How can a small helical protein hold on to a surface made largely of loops? This site on heat shock protein C, from Cyanophyceae, mixes exposed backbone, flexible lysines and scattered hydrophobic side chains, and a binder must make up for the water it displaces from the polar groups among them.

The target sequence, which may be one domain of the protein, was: MNMVERFNTVKTEVIKWRDFTLNSEIYDLSHLNAHSVEYLDNRDENNLIPYKFIVTYGLHCFTKELQELTKEESQLLMYNAPRESRPFNFERYYLSKQLPEIIKALGQSTTLVCHAGYGNYAIVKVVDSEGVEVDYFVVFRVFKETKKLRLHVTSAYPKDEGIGKIKKVNFFVIAKNLLNNKKLPKP

The starting design, a minibinder of 66 residues, was: QKELNDEEYVDFIYRLNDYLEEKNKEKGGNLTKEDVFKFSKEFAEKEGVLFYEGNILLIIMELFPD

All structures here were computed, and the effect of each swap was inferred from the modelled interface rather than measured.

In the starting model, the binder's first helix lay against the target's His115, Val169 and Val173, while its third helix and the preceding loop met the target's Lys165 to Lys167. Each candidate was made by swapping binder residues in the running best, initially this starting design.

The first candidate changed asparagine 55 to tyrosine and gave a large predicted loss of affinity. From the third helix, the binder's Asn55 had hydrogen-bonded to the backbone of the target's His115 and Lys167 while resting against Ile166 and Lys167. With tyrosine, no reliable binding arrangement emerged. The ring was probably too bulky for a place where a small amide had reached the main chain.

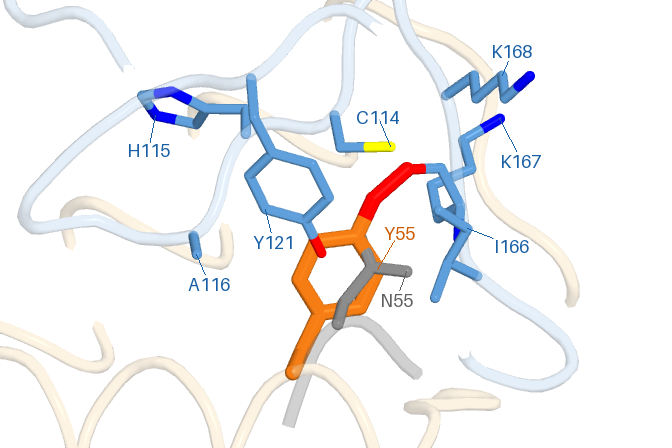
Asparagine 55 to tyrosine, with the old side chain in gray, the new one in orange and target residues, including His115, Ile166 and Lys167, in blue. Only one of the repeated predictions is pictured each time, with dashes for its possible hydrogen bonds; the text follows the consensus of the predictions, so the two can differ.

Swapping aspartate 18 to glutamate left predicted affinity essentially unchanged. The binder's Asp18, on the first helix, had only grazed the target's Lys186, and the longer glutamate found no lasting partner. Keeping the same charge at the rim apparently mattered little, and the swap was not retained.

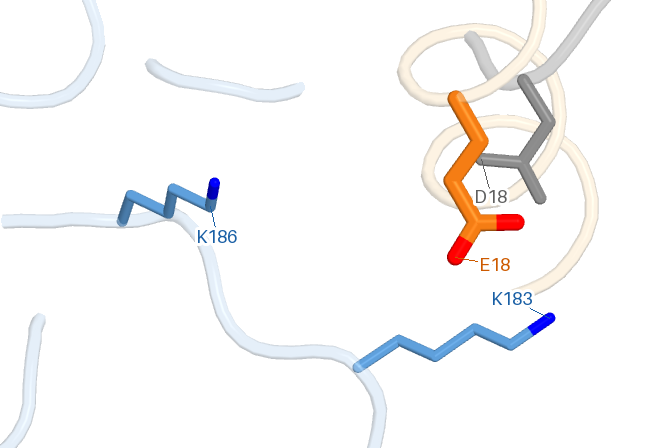
Aspartate 18 to glutamate, near the target's Lys183 and Lys186.

Changing aspartate 6 to leucine together with phenylalanine 51 to tyrosine decreased predicted affinity sharply. The binder's Asp6, on the first helix, had formed a salt bridge with the target's Lys167, touched Val169 and hydrogen-bonded to the backbone of Asn170. The binder's Phe51, in a loop, had merely brushed the target's Lys165. This candidate could not be placed with confidence. Leucine can make neither of aspartate's polar interactions, which made it the likelier cause, although the two swaps were not separated.

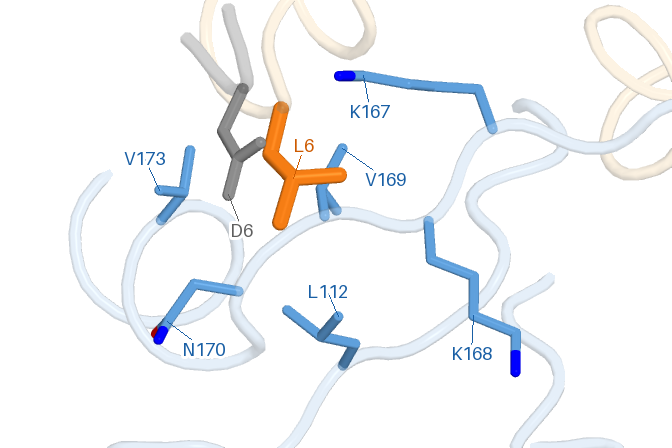
Aspartate 6 to leucine, laid onto the earlier design's pose, beside the target's Lys167, Val169 and Asn170.

The next candidate paired aspartate 6 to phenylalanine with tyrosine 52 to tryptophan, and the predicted loss was large. The binder's Tyr52, in the loop before the third helix, had lain along the target's Lys165, Ile166 and Lys167. Tryptophan may have crowded that stretch, and phenylalanine removed the charge facing the target's Lys167. Without a dependable model of the complex, neither explanation could be singled out.

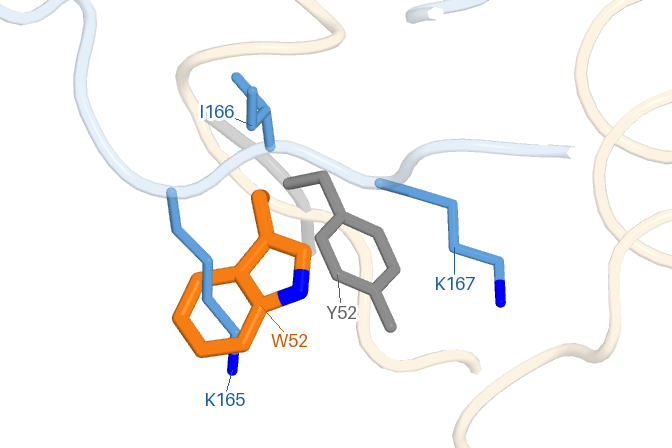
Tyrosine 52 to tryptophan, superimposed on the earlier design's pose, with the target's Lys165, Ile166 and Lys167.

Changing asparagine 55 to isoleucine decreased predicted affinity. The isoleucine settled against the target's Cys114, Ala116 and Ile166, but its hydrocarbon side chain could not reproduce the hydrogen bonds to the backbone. New contacts appeared elsewhere, including a hydrogen bond from the binder's Tyr9 to the backbone of the target's His115, yet they apparently did not repay the loss of the amide.

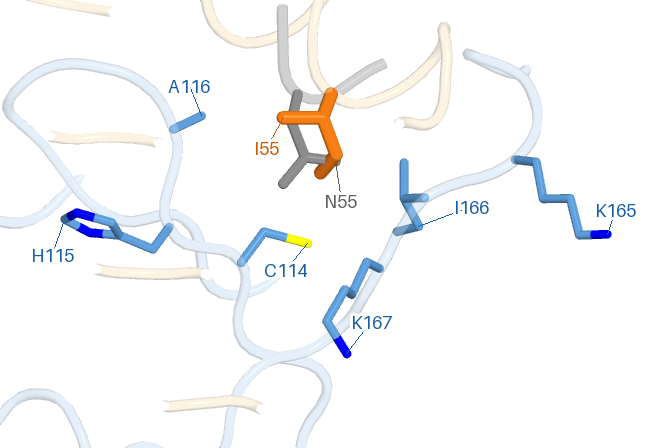
Asparagine 55 to isoleucine, among the target's Cys114, Ala116 and Ile166.

Combining aspartate 6 to leucine with glutamate 53 to leucine brought a steep predicted loss, and the binder's position became uncertain. Its Glu53, at the start of the third helix, had shared a backbone-to-backbone hydrogen bond with the target's Lys165. Leucine could in principle keep such a bond, so suspicion again fell on the removal of the binder's Asp6, though either swap may have contributed.

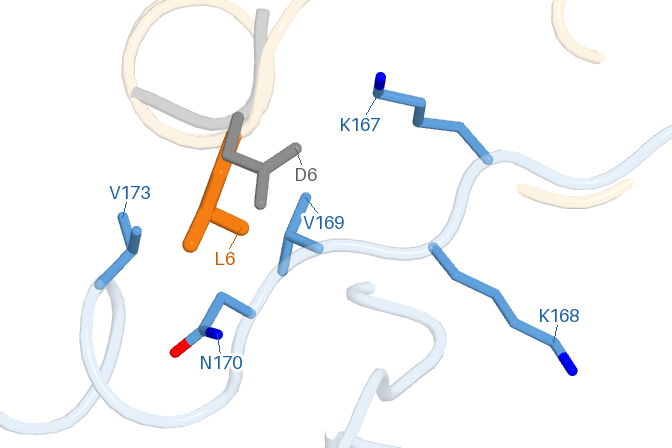
Aspartate 6 to leucine, overlaid on the earlier design's pose, near the target's Lys167, Asn170 and Val173.

With asparagine 55 to methionine, predicted affinity fell greatly, and no convincing complex formed. Methionine is flexible and unbranched, but it cannot donate hydrogen bonds to the target's backbone as the amide can. Taken with tyrosine and isoleucine, it suggested that this position needed compact polar chemistry more than added hydrophobic surface.

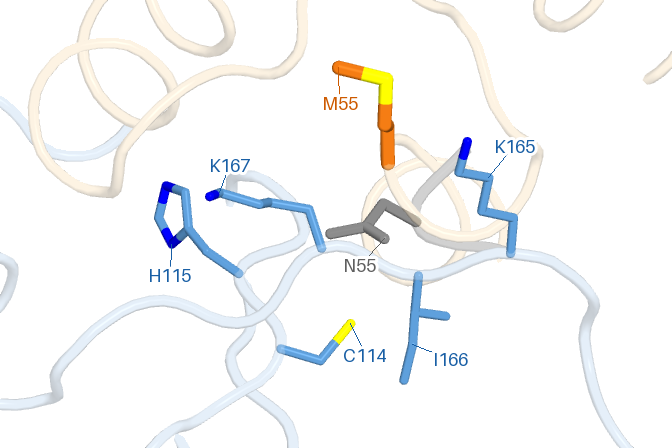
Asparagine 55 to methionine, laid onto the earlier design's pose, with the target's His115, Ile166 and Lys167.

A lone swap of aspartate 6 to isoleucine produced a large predicted loss and left the binding mode unresolved. This time no second swap complicated the reading. Although the target's hydrophobic Val169 and Val173 lay nearby, a greasy side chain seemed a poor exchange for the salt bridge to its Lys167 and the hydrogen bond to its Asn170. The starting design remained the running best.

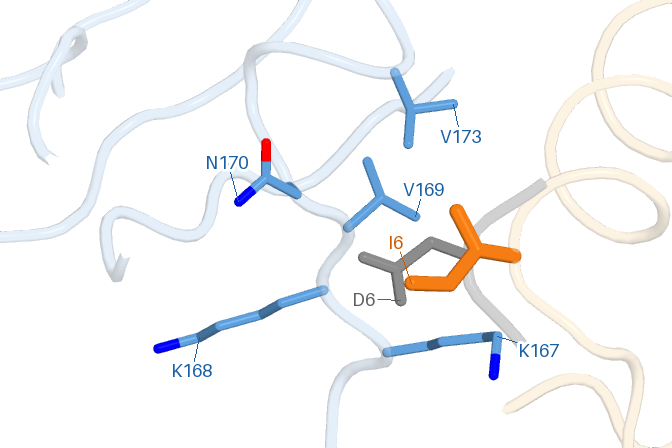
Aspartate 6 to isoleucine, beside the target's Lys167, Val169, Asn170 and Val173.

Swapping glutamate 62 to glutamine gave a large predicted gain. The binder's Glu62, on the third helix, had only skimmed the target's Arg6 and Phe7. Glutamine instead nestled against the target's Ala116 and Tyr118 and hydrogen-bonded to the backbone of Tyr118 and Gly119, while its own backbone bonded to the target's Tyr121. A neutral amide both donates and accepts hydrogen bonds and is easier to bury than a carboxylate, which plausibly suited this loop.

The surroundings shifted too. The binder's Leu58 reached the target's Cys114, and the binder's Met61 met the target's Phe137 and Tyr157. Meanwhile, the binder's Gly54 and Asn55 gave up their hydrogen bonds to the target's Lys165 and His115, respectively. This candidate became the running best.

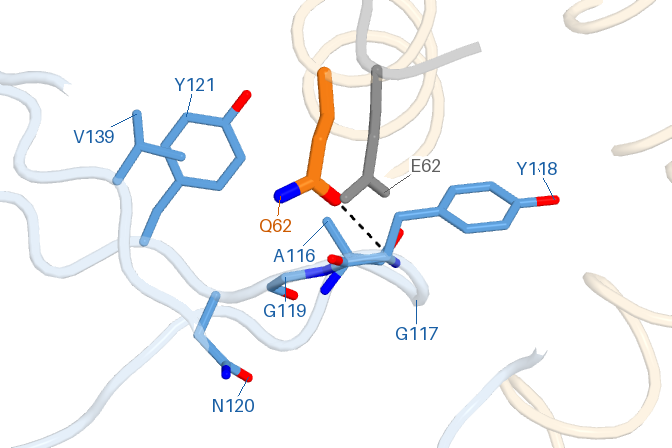
Glutamate 62 to glutamine, with the target's Ala116, Tyr118, Gly119 and Tyr121.

On that background, asparagine 55 to glutamate lowered predicted affinity. Like asparagine, glutamate touched the target's Ile166 and Lys167 and hydrogen-bonded to the latter's backbone, although the binder's Tyr52 lost contact with that lysine. The contacts did not clearly explain the loss; extra length or a partly buried charge may have been responsible.

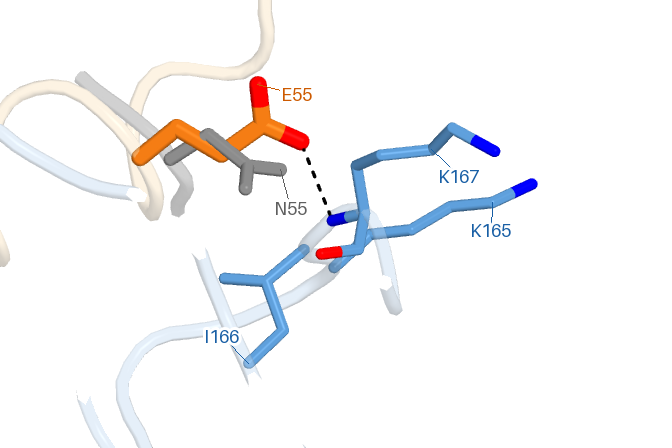
Asparagine 55 to glutamate, beside the target's Lys165, Ile166 and Lys167.

Changing leucine 63 to methionine made no appreciable difference to predicted affinity. At the end of the third helix, the binder's Leu63 had leaned on the target's Met3 and Tyr118, whereas methionine held no consistent contact. That packing therefore seemed to contribute little, and leucine stayed in the running best.

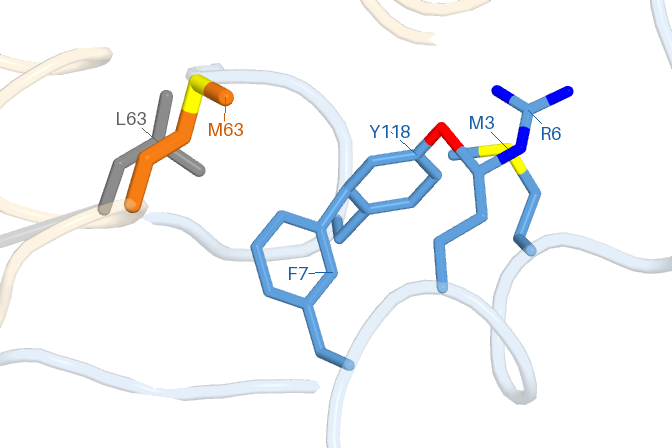
Leucine 63 to methionine, near the target's Met3, Arg6, Phe7 and Tyr118.

A candidate carrying isoleucine 13 to leucine and tyrosine 14 to glutamate, both on the first helix, came out level in predicted affinity. Leucine kept isoleucine's contact with the target's His115 but not with Ala116. The tyrosine had touched the target's His115 and Lys183 and bonded to the latter's backbone; glutamate hydrogen-bonded to the target's Asn177 instead. These exchanges may have balanced out, and neither swap was kept.

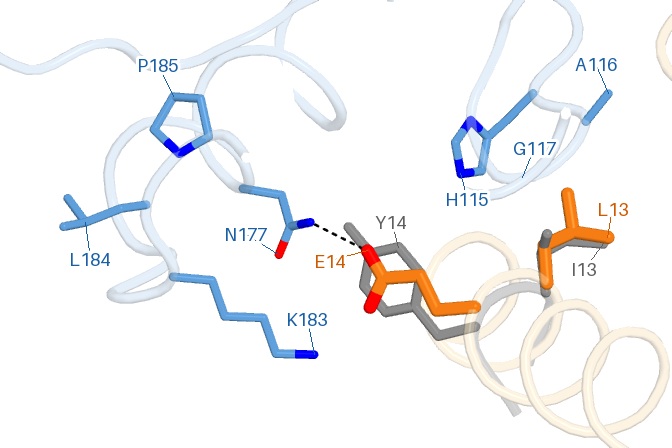
Isoleucine 13 to leucine and tyrosine 14 to glutamate, with the target's His115, Ala116, Asn177 and Lys183.

After a swap of tyrosine 14 to valine, predicted affinity held steady. The small valine made only glancing contact with the target's Lys183, giving up the ring's packing and the hydrogen bond. The tyrosine was apparently dispensable despite looking well engaged, but with no gain the running best stood.

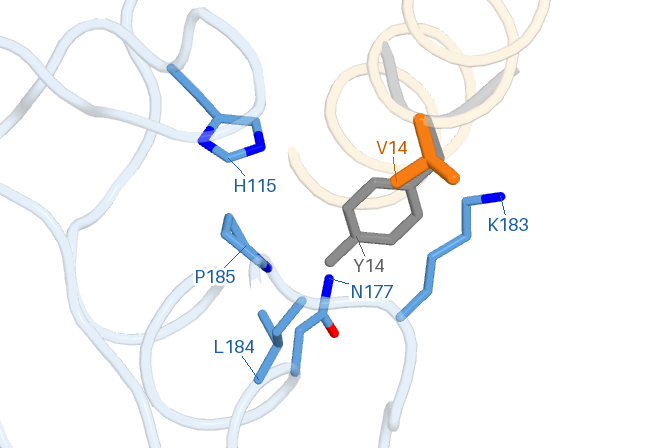
Tyrosine 14 to valine, near the target's His115 and Lys183.

Pairing isoleucine 13 to leucine with phenylalanine 64 to serine caused a large predicted loss. The binder adopted a different pose, with the leucine against the target's Ile15 and the serine just reaching the target's Arg18. The binder's Phe64, in the closing loop, had made no persistent target contact, but it may have supported the binder's own fold. The earlier tolerance of leucine at position 13 pointed toward the serine, without isolating it.

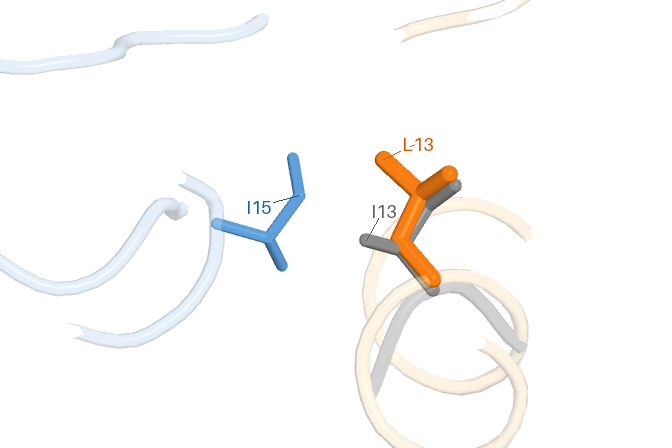
Isoleucine 13 to leucine, with the old binder laid onto the new pose, beside the target's Ile15.

Changing tyrosine 14 to serine along with methionine 61 to phenylalanine left predicted affinity about where it was. Serine made no stable contact. On the third helix, phenylalanine traded methionine's partners, the target's Phe137 and Tyr157, for its Lys159 and Ile163. This patch seemed able to accommodate either hydrophobic side chain, though opposing effects could have cancelled. The pair was not carried forward.

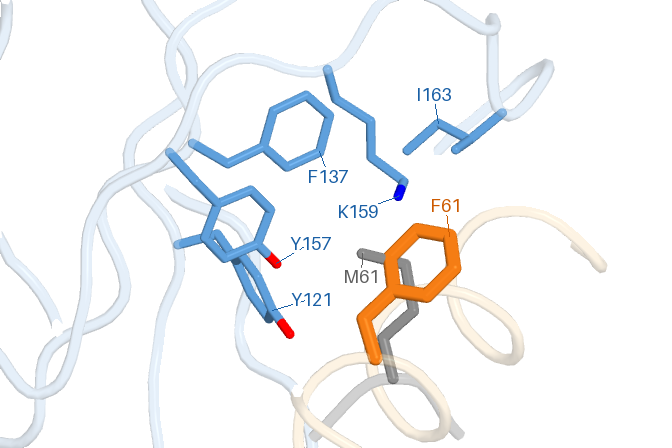
Methionine 61 to phenylalanine, among the target's Phe137, Tyr157, Lys159 and Ile163.

Together, glutamine 62 to isoleucine and leucine 63 to phenylalanine were neutral for predicted affinity and were not adopted. Isoleucine lay against the target's Gly119 and Tyr121 without glutamine's hydrogen bonds, while phenylalanine found no regular partner. This qualified the earlier gain at position 62: removing glutamate's charge may have mattered more than adding the amide's bonds.

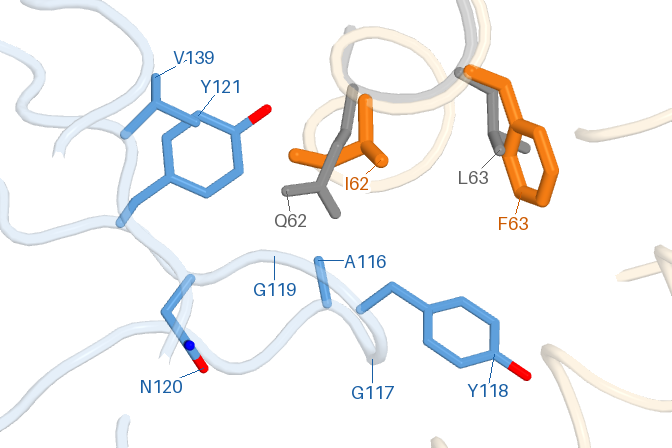
Glutamine 62 to isoleucine and leucine 63 to phenylalanine, with the target's Tyr118, Gly119 and Tyr121.

Swapping aspartate 6 to asparagine led to a predicted loss. Asparagine preserved the packing against the target's Val169 and Val173, but both the salt bridge to its Lys167 and the hydrogen bond to its Asn170 backbone disappeared. Because the two side chains are nearly the same shape, the comparison suggested that the negative charge itself mattered here.

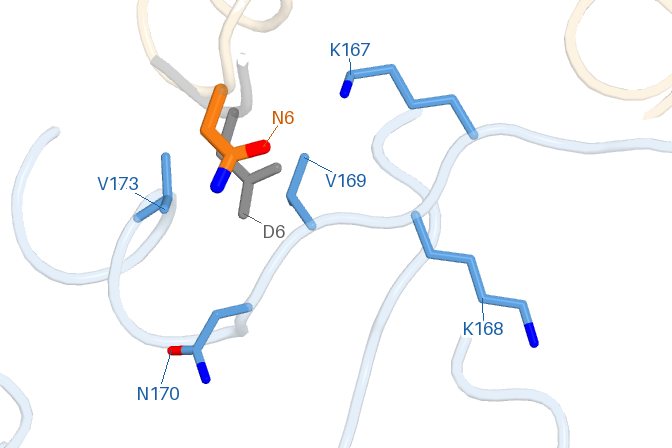
Aspartate 6 to asparagine, beside the target's Lys167, Val169 and Asn170.

Combining tyrosine 14 to aspartate with phenylalanine 39 to tyrosine increased predicted affinity. Aspartate gave up tyrosine's contacts with the target's Lys183 but stayed against its His115 and added a hydrogen bond to it, a natural pairing for a carboxylate and an imidazole. Position 39, on the binder's second helix, had no sustained target contact before or after. Elsewhere, the binder's Val10 and Met61 gained packing against the target's Val173 and Tyr121, respectively. The new hydrogen bond was a plausible contributor, but neither swap was tested alone, and both entered the running best.

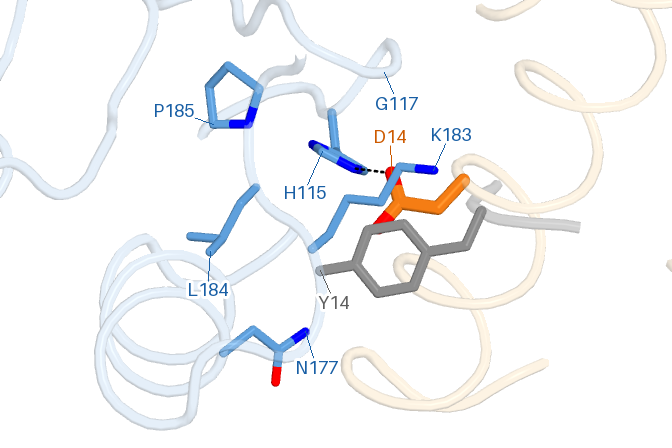
Tyrosine 14 to aspartate, with the target's His115, Asn177 and Lys183.

That candidate was the best overall, with a confidently modelled interface and a large predicted gain over the start. It carried tyrosine 14 to aspartate, phenylalanine 39 to tyrosine and glutamate 62 to glutamine.

Its sequence was: QKELNDEEYVDFIDRLNDYLEEKNKEKGGNLTKEDVFKYSKEFAEKEGVLFYEGNILLIIMQLFPD

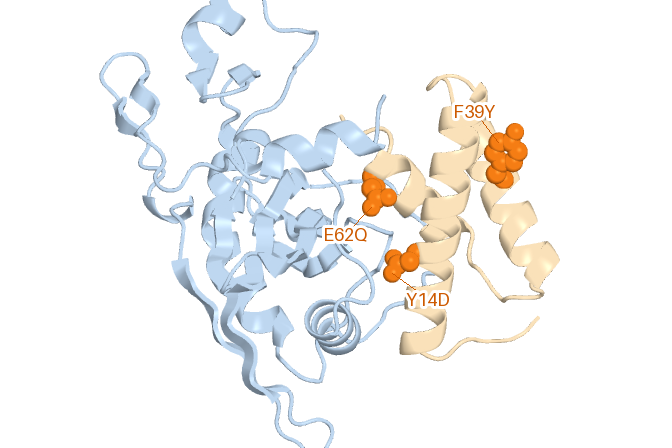
The whole final complex, with the target in pale blue, the binder in pale orange and the side chains that differ from the start as orange spheres.

For this target, the predictions favored two short polar anchors on the binder: aspartate at position 6, pairing with the target's Lys167 and the backbone of its Asn170, and asparagine at position 55, reaching the backbone of the target's Lys167. They also favored an uncharged residue at position 62, with glutamine bonding to the target's loop from Ala116 to Gly119, and aspartate at position 14 facing the target's His115, at least alongside tyrosine at position 39.

Around these, the preferred model used hydrophobic and aromatic packing. The binder's Val10 and Ile13 covered the target's His115, the binder's Tyr52 followed the target's Lys165 to Lys167, and the binder's Leu58 and Met61 met the target's Tyr121 and Phe137. Binder positions 14, 18 and 63 tolerated change. The predictions argued against removing the charge at position 6, putting a larger, hydrophobic or acidic residue at position 55, keeping glutamate at position 62 and, less certainly, replacing the binder's Phe64 with a small polar residue.